# Designing a minibinder against guanylate kinase

The target was guanylate kinase from Agaricomycetidae.

Target sequence: MPPLPDFLLGKSTLLQRLFAEFPEKFGFSVSHTTRTPRQGEEDGKHYHFVTRENFLGLKEQGAFIETAEFSGNFYGTSFQTVREVQQKGKRCILDIEAQGVRQIKETSLNPVYCFISPPSLTALRDRLQQRGTETDASVQKRLTTALKEIEYAKEPGVHDLVIINDDLERAYQLFKKVAIGQAVAGDKLPLLDD

Starting binder: DEEEAEDFRRRVEEALEARDEDALKAAARDFLDRNPGVRDAARENRDAGPEEFYFGLGDLDLLLRHMAANILFDVLRDLLDEEQ

Predicted starting complex, target first:
Amino acid sequence: MPPLPDFLLGKSTLLQRLFAEFPEKFGFSVSHTTRTPRQGEEDGKHYHFVTRENFLGLKEQGAFIETAEFSGNFYGTSFQTVREVQQKGKRCILDIEAQGVRQIKETSLNPVYCFISPPSLTALRDRLQQRGTETDASVQKRLTTALKEIEYAKEPGVHDLVIINDDLERAYQLFKKVAIGQAVAGDKLPLLDD
Amino acid sequence: DEEEAEDFRRRVEEALEARDEDALKAAARDFLDRNPGVRDAARENRDAGPEEFYFGLGDLDLLLRHMAANILFDVLRDLLDEEQ
Repeated sequence: MPPLPDFLLGKSTLLQRLFAEFPEKFGFSVSHTTRTPRQGEEDGKHYHFVTRENFLGLKEQGAFIETAEFSGNFYGTSFQTVREVQQKGKRCILDIEAQGVRQIKETSLNPVYCFISPPSLTALRDRLQQRGTETDASVQKRLTTALKEIEYAKEPGVHDLVIINDDLERAYQLFKKVAIGQAVAGDKLPLLDD
Repeated sequence: DEEEAEDFRRRVEEALEARDEDALKAAARDFLDRNPGVRDAARENRDAGPEEFYFGLGDLDLLLRHMAANILFDVLRDLLDEEQ
């Protein structure tokens, strides 16, 4: 499982504020898992609990945007679970890798891809190094992974909007407008060549 | 704080990449021990689904991909259940 890009460090704060301001408008996809339900867990609320056989069958049919395996159990985000949020009259928020974005854009789900960009590579590198506990090799590996995600986001037709995560209040106000369906011009995609 | 959240996120990502359940539990336990307010909020939201659980923890700025959040949710629930 690849590491998450560091330029997304403020994204959870943006999502927290959005859900706090509009608790009725947005929802999350309920994942599939092969893990056995715990006491108090409810199918369709915490997870869609499925057998290993059913999960693998769904994966073979191309039903999942992303999947993962951990401790002998499978986890998956499916196109159907996104539709279920929409059927409840809510807008589904997804935090997925770029490959999943391409798959969703080929569907009737009408996604809006919001690329949250660092203001510069220097800012990204500084965030990766801020603790002083990372080795140069570790920082370089994470930077390389982040640059791959940025290159994908820059491809024509991939992103619908850019938000530079330079100031959280400014970024949130722009993010909110997009999330509630206002047509806005986003930020200009930075060169990211420093 | 941001430094603690970033360290926790890093340890989580490393444990998930290595598929090391013990490392993930250790990271989660250390994080809860150092953040009693987060522990209290997690107990109050233990019946929520994975993503609702995390947003119920308040100002915690954990940037996790959807699948990583699901797996970490399962580990956090296990740790909270063990404390009873």

Every structure and every effect on binding described here was predicted by computer, and none was measured.

## Round 1: M67F and N70D

In the binder's fifth helix, Met67 lay against target Glu66, Ala68, Tyr75, Gly76 and Thr77, while Asn70 hydrogen-bonded to target Ser31 and Tyr47. With M67F and N70D, the predicted hold on the target was looser, and the starting design remained the running best.

The variant could not be placed reliably. A rigid ring may fit poorly where flexible methionine nestled, although the mutations were not separated.

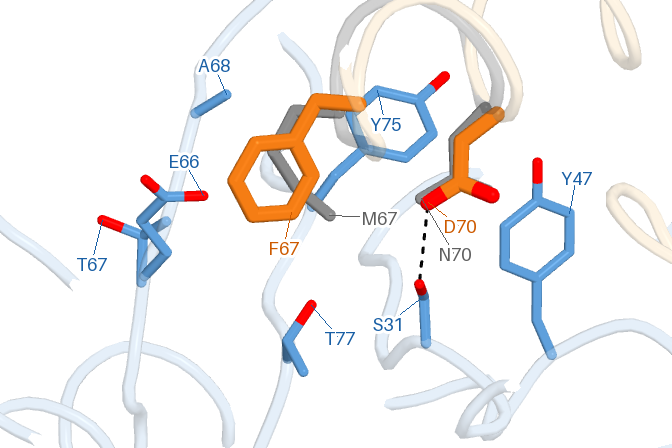
M67F and N70D near target Ser31, Tyr47 and Tyr75, with old side chains gray, new ones orange and target residues blue. In every panel, a dashed line is a polar contact in that particular model; some don't hold up in repeat predictions, and the text doesn't count them.

## Round 2: R9K and F55Y

Binder Arg9, in the first helix, sat near the similarly charged target Arg142. Phe55, in the binder's fourth helix, rested on target Gln16 and Phe28. For the R9K/F55Y variant, predicted binding persisted essentially unchanged, and neither mutation was kept.

Lys9 preserved the unfavorable charge pairing, and Tyr55 lay against target Phe19 and Phe28. Both mutations conserved side-chain character, which probably explains the similarity.

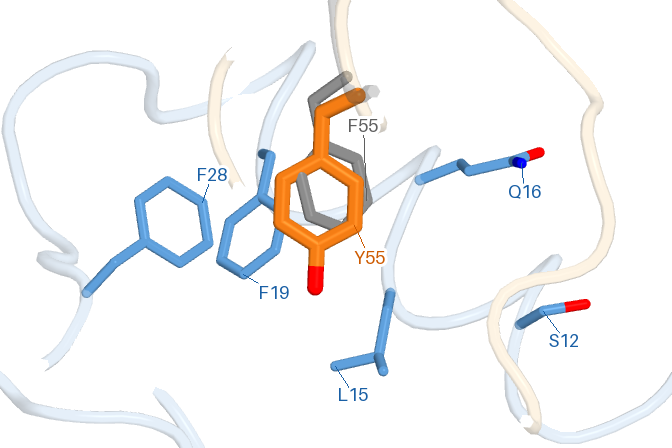
F55Y with target Gln16, Phe19 and Phe28.

## Round 3: L60H and V75Q

The binder's loop residue Leu60 hydrogen-bonded through its backbone to target Gln16, whereas Val75, in the fifth helix, had no consistent partner on the target. The L60H/V75Q variant had lower predicted affinity than the running best and was dropped.

No dependable binding arrangement emerged. Neither old side chain had an evident interface role, so the polar replacements may have disturbed the binder's own packing.

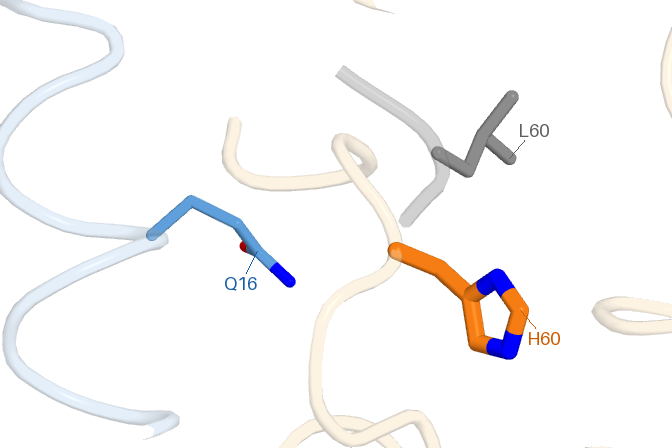
L60H beside target Gln16.

## Round 4: H66Q and N70A

Binder His66, in the fifth helix, hydrogen-bonded to target Ser31, leaned on Thr77 and paired backbones with Asp95. Binder Asn70 bonded to target Ser31 and Tyr47. The prediction put H66Q/N70A level with the running best, which stayed in place.

Gln66 rested on target Phe28 instead, and Ala70 retained the packing and backbone bond with target Tyr47. The bonds to Ser31 were apparently dispensable in this arrangement.

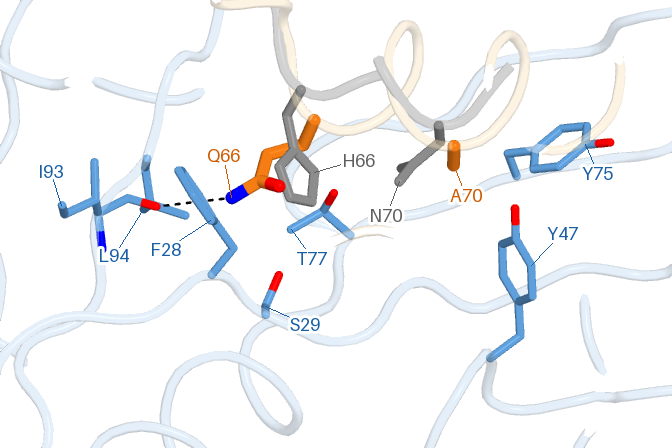
H66Q and N70A among target Phe28, Tyr47 and Thr77.

## Round 5: L16W and E17K

At the end of the binder's first helix, Leu16 touched target Phe70 and Glu17 formed a salt bridge with target Lys141. The L16W/E17K variant seemed, in the prediction, to bind less strongly than the running best and was discarded.

Its position on the target was uncertain. Lysine would turn attraction to Lys141 into repulsion, and tryptophan might crowd Phe70; either could account for the loss.

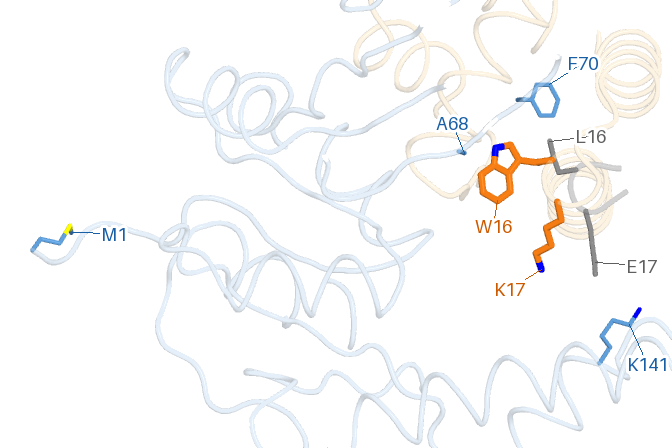
L16W and E17K with target Phe70 and Lys141.

## Round 6: D47K and F73M

Binder Asp47, in a loop, made a backbone hydrogen bond to target His46, and binder Phe73, in the fifth helix, lay against target Tyr47. D47K with F73M loosened the predicted hold, so neither was retained.

The model found no convincing placement. Methionine gave up an aromatic pairing, while lysine brought positive charge toward a region bearing target Arg38 and Lys45. Either might have been costly.

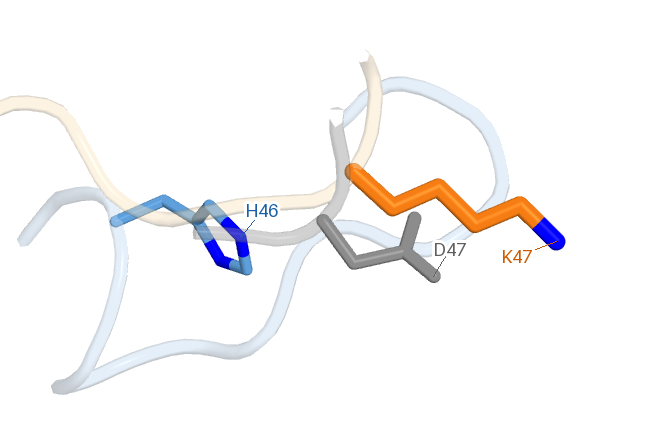
D47K beside target His46.

## Round 7: F55Q and D61M

Binder Phe55 contacted target Gln16 and Phe28, and the binder's loop residue Asp61 hydrogen-bonded to target Ser12 and Thr13. For F55Q/D61M, predicted binding deteriorated, and the running best stood.

No trustworthy complex was obtained. Methionine cannot reproduce aspartate's hydrogen bonding and glutamine lacks a ring, but this pairing could not show which difference mattered.

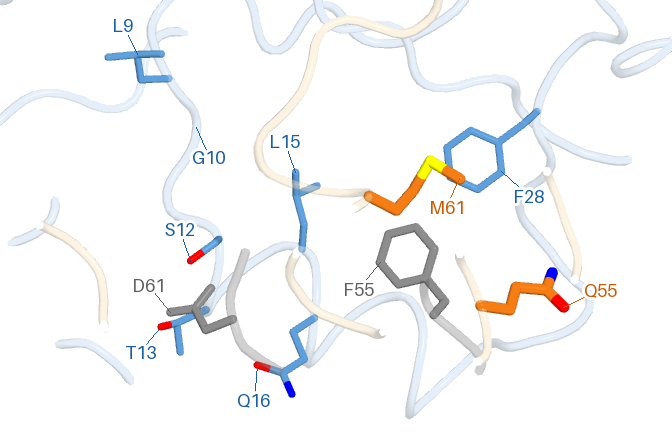
F55Q and D61M near target Ser12, Thr13, Gln16 and Phe28.

## Round 8: L63I and R65W

In the loop before the binder's fifth helix, Leu63 grazed target Leu8 and Ser12. Binder Arg65 lay against target Leu4 and formed a salt bridge with Glu97. Predicted affinity for L63I/R65W was lower than for the running best, and the pair was rejected.

The binder's placement became unreliable. Replacing a salt-bridging arginine with a bulky neutral ring was the more drastic mutation and the likelier cause, though it was not tested alone.

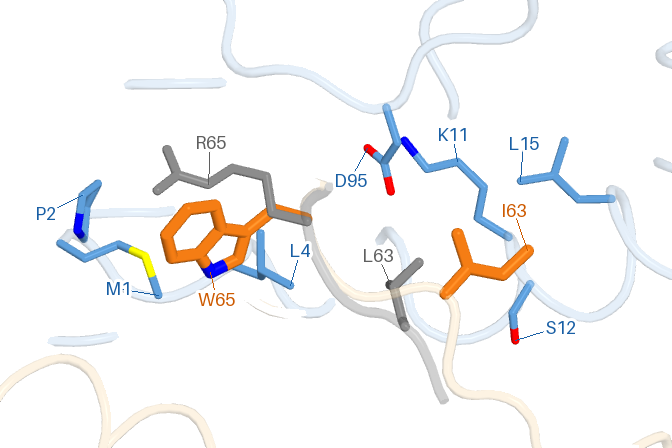
L63I and R65W, laid onto the earlier design's pose, near target Leu4, Ser12 and Asp95.

## Round 9: L16I and A48H

Binder Leu16 rested on target Phe70, and Ala48, in a binder loop, only brushed target His46. If tested, L16I/A48H was expected to come out level with the running best; it was not adopted.

Ile16 made only slight contact with Phe70, and His48 remained marginal. Binder Arg19 gained a salt bridge with target Glu69, while binder Leu60 lost its bond to target Gln16. These gains and losses may have balanced.

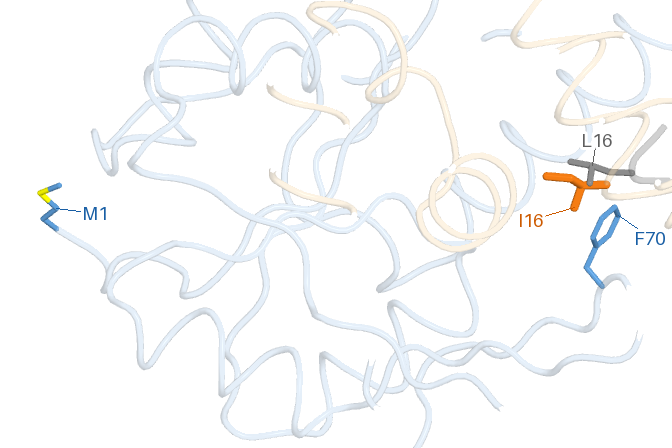
L16I with target Met1 and Phe70.

## Round 10: L63A and N70D

Binder Leu63 lightly touched target Leu8 and Ser12, and binder Asn70 bonded to target Ser31 and Tyr47. The L63A/N70D variant was predicted to bind about as strongly as the running best, so the starting design was retained.

Ala63 made a backbone hydrogen bond to target Ser12, and Asp70 kept asparagine's contacts, although binder His66 stopped packing against target Thr77. This tolerance of aspartate pointed toward M67F as the likelier problem in round 1.

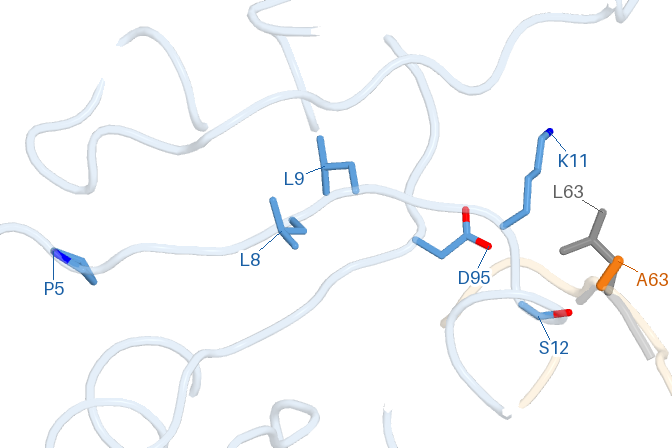
L63A near target Leu8 and Ser12.

## Round 11: R10Y and F55Q

Arg10, in the binder's first helix, formed a salt bridge with target Glu134, while binder Phe55 lay on target Gln16 and Phe28. R10Y with F55Q tightened the predicted hold, and this variant became the running best.

The binder shifted on the target. Tyr10 settled against target Arg142, and Gln55 just reached target Pro23. Binder Arg19 gained a salt bridge with target Glu69 and binder Pro50 met target Phe28, though some contacts, including binder His66's bond to target Ser31, disappeared.

An aromatic ring may suit Arg142 better than another positive charge does. Neither mutation could take sole credit, but the result made D61M the stronger suspect in round 7.

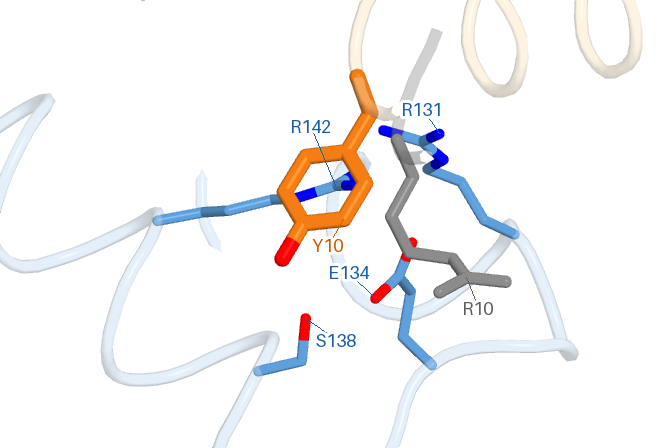
R10Y among target Arg131, Glu134 and Arg142.

## Round 12: D61P and R77H

Binder Asp61 now rested on target Phe28. Arg77, in the binder's fifth helix, formed a salt bridge with target Glu41, despite lying near Arg35 and Arg38. For D61P/R77H, modelled binding weakened, and both mutations were dropped.

Pro61 had no lasting target contact, His77 merely skimmed target Arg38, and binder Leu62 left target Leu15. The lost salt bridge and a stiffened loop were both plausible causes.

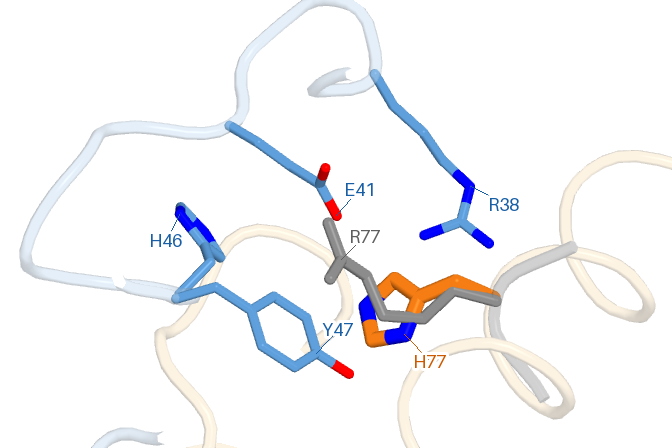
R77H near target Arg38 and Glu41.

## Round 13: R9L and D47V

Binder Arg9 had no persistent target contact at this stage, and binder Asp47 kept its backbone bond to target His46. R9L/D47V had far lower predicted affinity than the running best and was discarded.

No credible binding arrangement was found. As in round 6, replacing Asp47 accompanied a loss, hinting that aspartate supported this loop's shape or charge. Both rounds included another mutation, however.

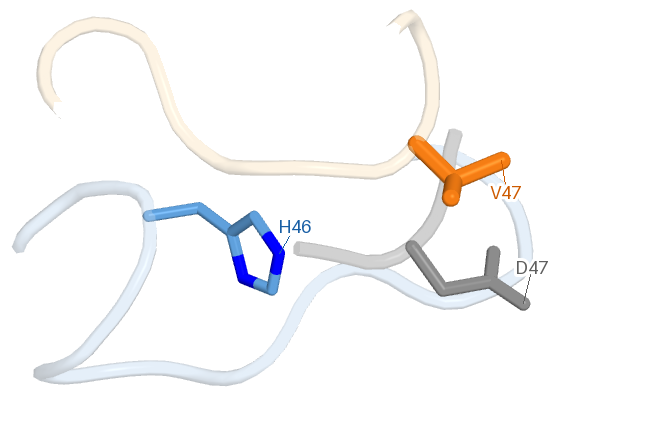
D47V beside target His46.

## Round 14: L63I and L79V

Binder Leu63 now lay against target Ser12 and Gln16, while Leu79, late in the binder's fifth helix, made no regular target contact. The prediction placed L63I/L79V ahead, and both mutations joined R10Y and F55Q in the running best.

Ile63 touched only Ser12, Val79 stayed clear of the target, and binder Arg77 stopped packing against target Glu41. These contacts did not explain the gain. Acceptance of L63I did strengthen the suspicion of R65W in round 8.

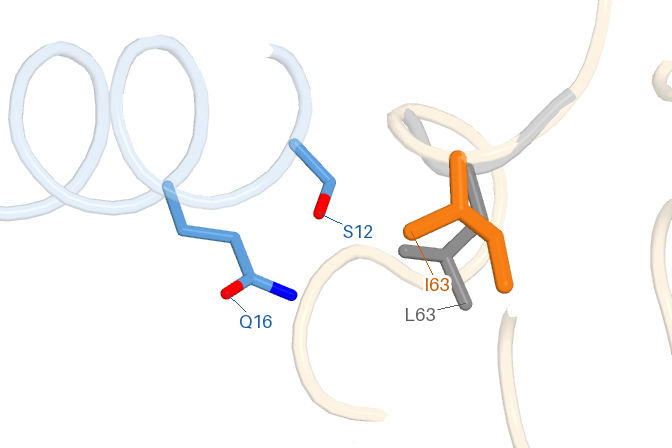
L63I with target Ser12 and Gln16.

## Round 15: R19E and H66Q

The binder's loop residue Arg19 formed a salt bridge with target Glu69. Binder His66 nestled against target Phe28, Thr77 and Leu94 and paired backbones with Asp95. R19E/H66Q was predicted to bind far less strongly than the running best and was rejected.

Glu19 lost the salt bridge, as expected for an acid facing another acid. Gln66 hydrogen-bonded to target Ser29 but surrendered histidine's contacts, and binder Tyr54 and Asp61 left target Phe28. Both mutations could have contributed.

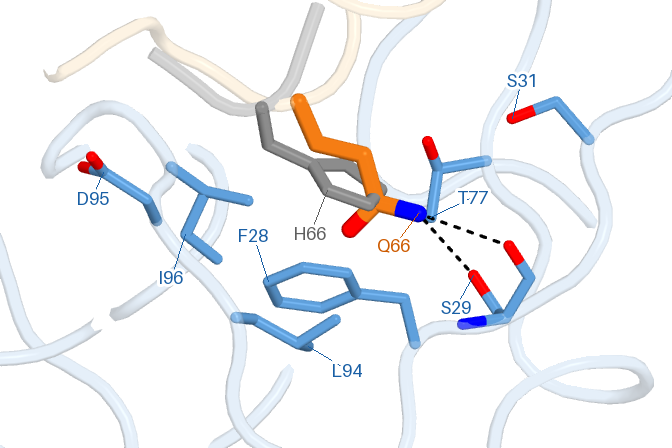
H66Q among target Phe28, Ser29, Leu94 and Asp95.

## Round 16: G49P and H66Q

Binder Gly49, in the loop before the fourth helix, brushed target Lys45 and His46. Binder His66 still contacted target Phe28, Thr77, Leu94 and Asp95. G49P with H66Q made the predicted hold far looser, and neither was kept.

Pro49 packed against Lys45 and His46. Gln66 bonded to target Ser29 and Ser31 and touched Thr77, but again lost Phe28, Leu94 and Asp95. Since H66Q was tolerated in round 4, histidine may have become important only after the binder shifted, although the accompanying mutations could also explain the difference.

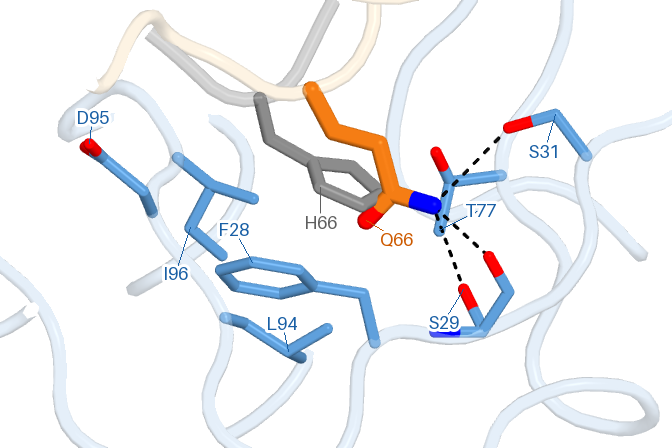
H66Q near target Ser29, Ser31 and Thr77.

## Round 17: E51Q and D59G

Glu51, in the binder's fourth helix, lay on target Gly27 and Phe28 and formed a salt bridge with Lys90. The binder's loop residue Asp59 grazed target Phe19. For E51Q/D59G, predicted binding improved, and both mutations were carried forward.

Gln51 gave up the salt bridge but hydrogen-bonded to the backbone of target Phe28, while Gly59 remained peripheral. Binder Glu2 gained contacts with target Gly10 and Arg127, and a few others elsewhere faded. Glutamine's ability to donate a hydrogen bond, glycine's flexibility, or both may have helped.

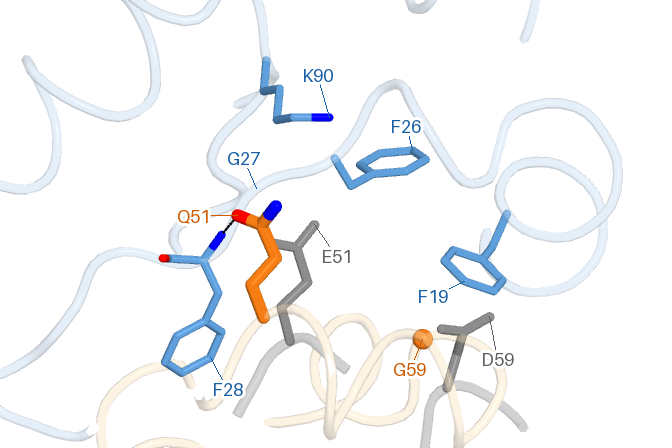
E51Q and D59G near target Phe19, Gly27, Phe28 and Lys90.

## The final design and what the target favors

The best design came from round 17 and carried R10Y, E51Q, F55Q, D59G, L63I and L79V. It was predicted to bind far better than the starting design, with a confidently modelled interface.

Final binder: DEEEAEDFRYRVEEALEARDEDALKAAARDFLDRNPGVRDAARENRDAGPQEFYQGLGGLDLILRHMAANILFDVLRDVLDEEQ

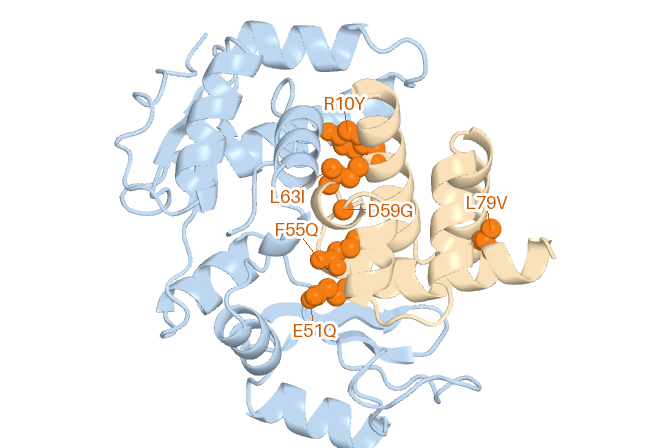
The final complex, with the target pale blue, the binder pale orange and side chains that differ from the start as orange spheres.

The predictions favored an interface centered on the binder's fifth helix: histidine at 66 against target Thr77 and Leu94, flexible methionine at 67 against target Ala68 and Tyr75, and aromatic Phe73 against target Tyr47. Position 70 was more forgiving, accepting alanine or aspartate in the starting arrangement. Hydrophobic binder residues Leu16, Leu24 and Ile71 covered target Phe70.

Around this center, the predictions favored complementary charges. Binder Glu17 paired with target Lys141, binder Asp74 and Asp78 with target Arg38, and binder Arg19, Arg65 and Arg77 with target acids. Neutral side chains suited other sites, with tyrosine at 10 against target Arg142 and glutamines at 51 and 55 bonding to the target's backbone.

Because mutations came in pairs, the warnings are tentative. The predictions argued against reversing charges at binder positions 17 and 19, introducing bulky rings at 16, 65 or 67, and replacing Asp47, Asp61, Arg77 or, in the final arrangement, His66.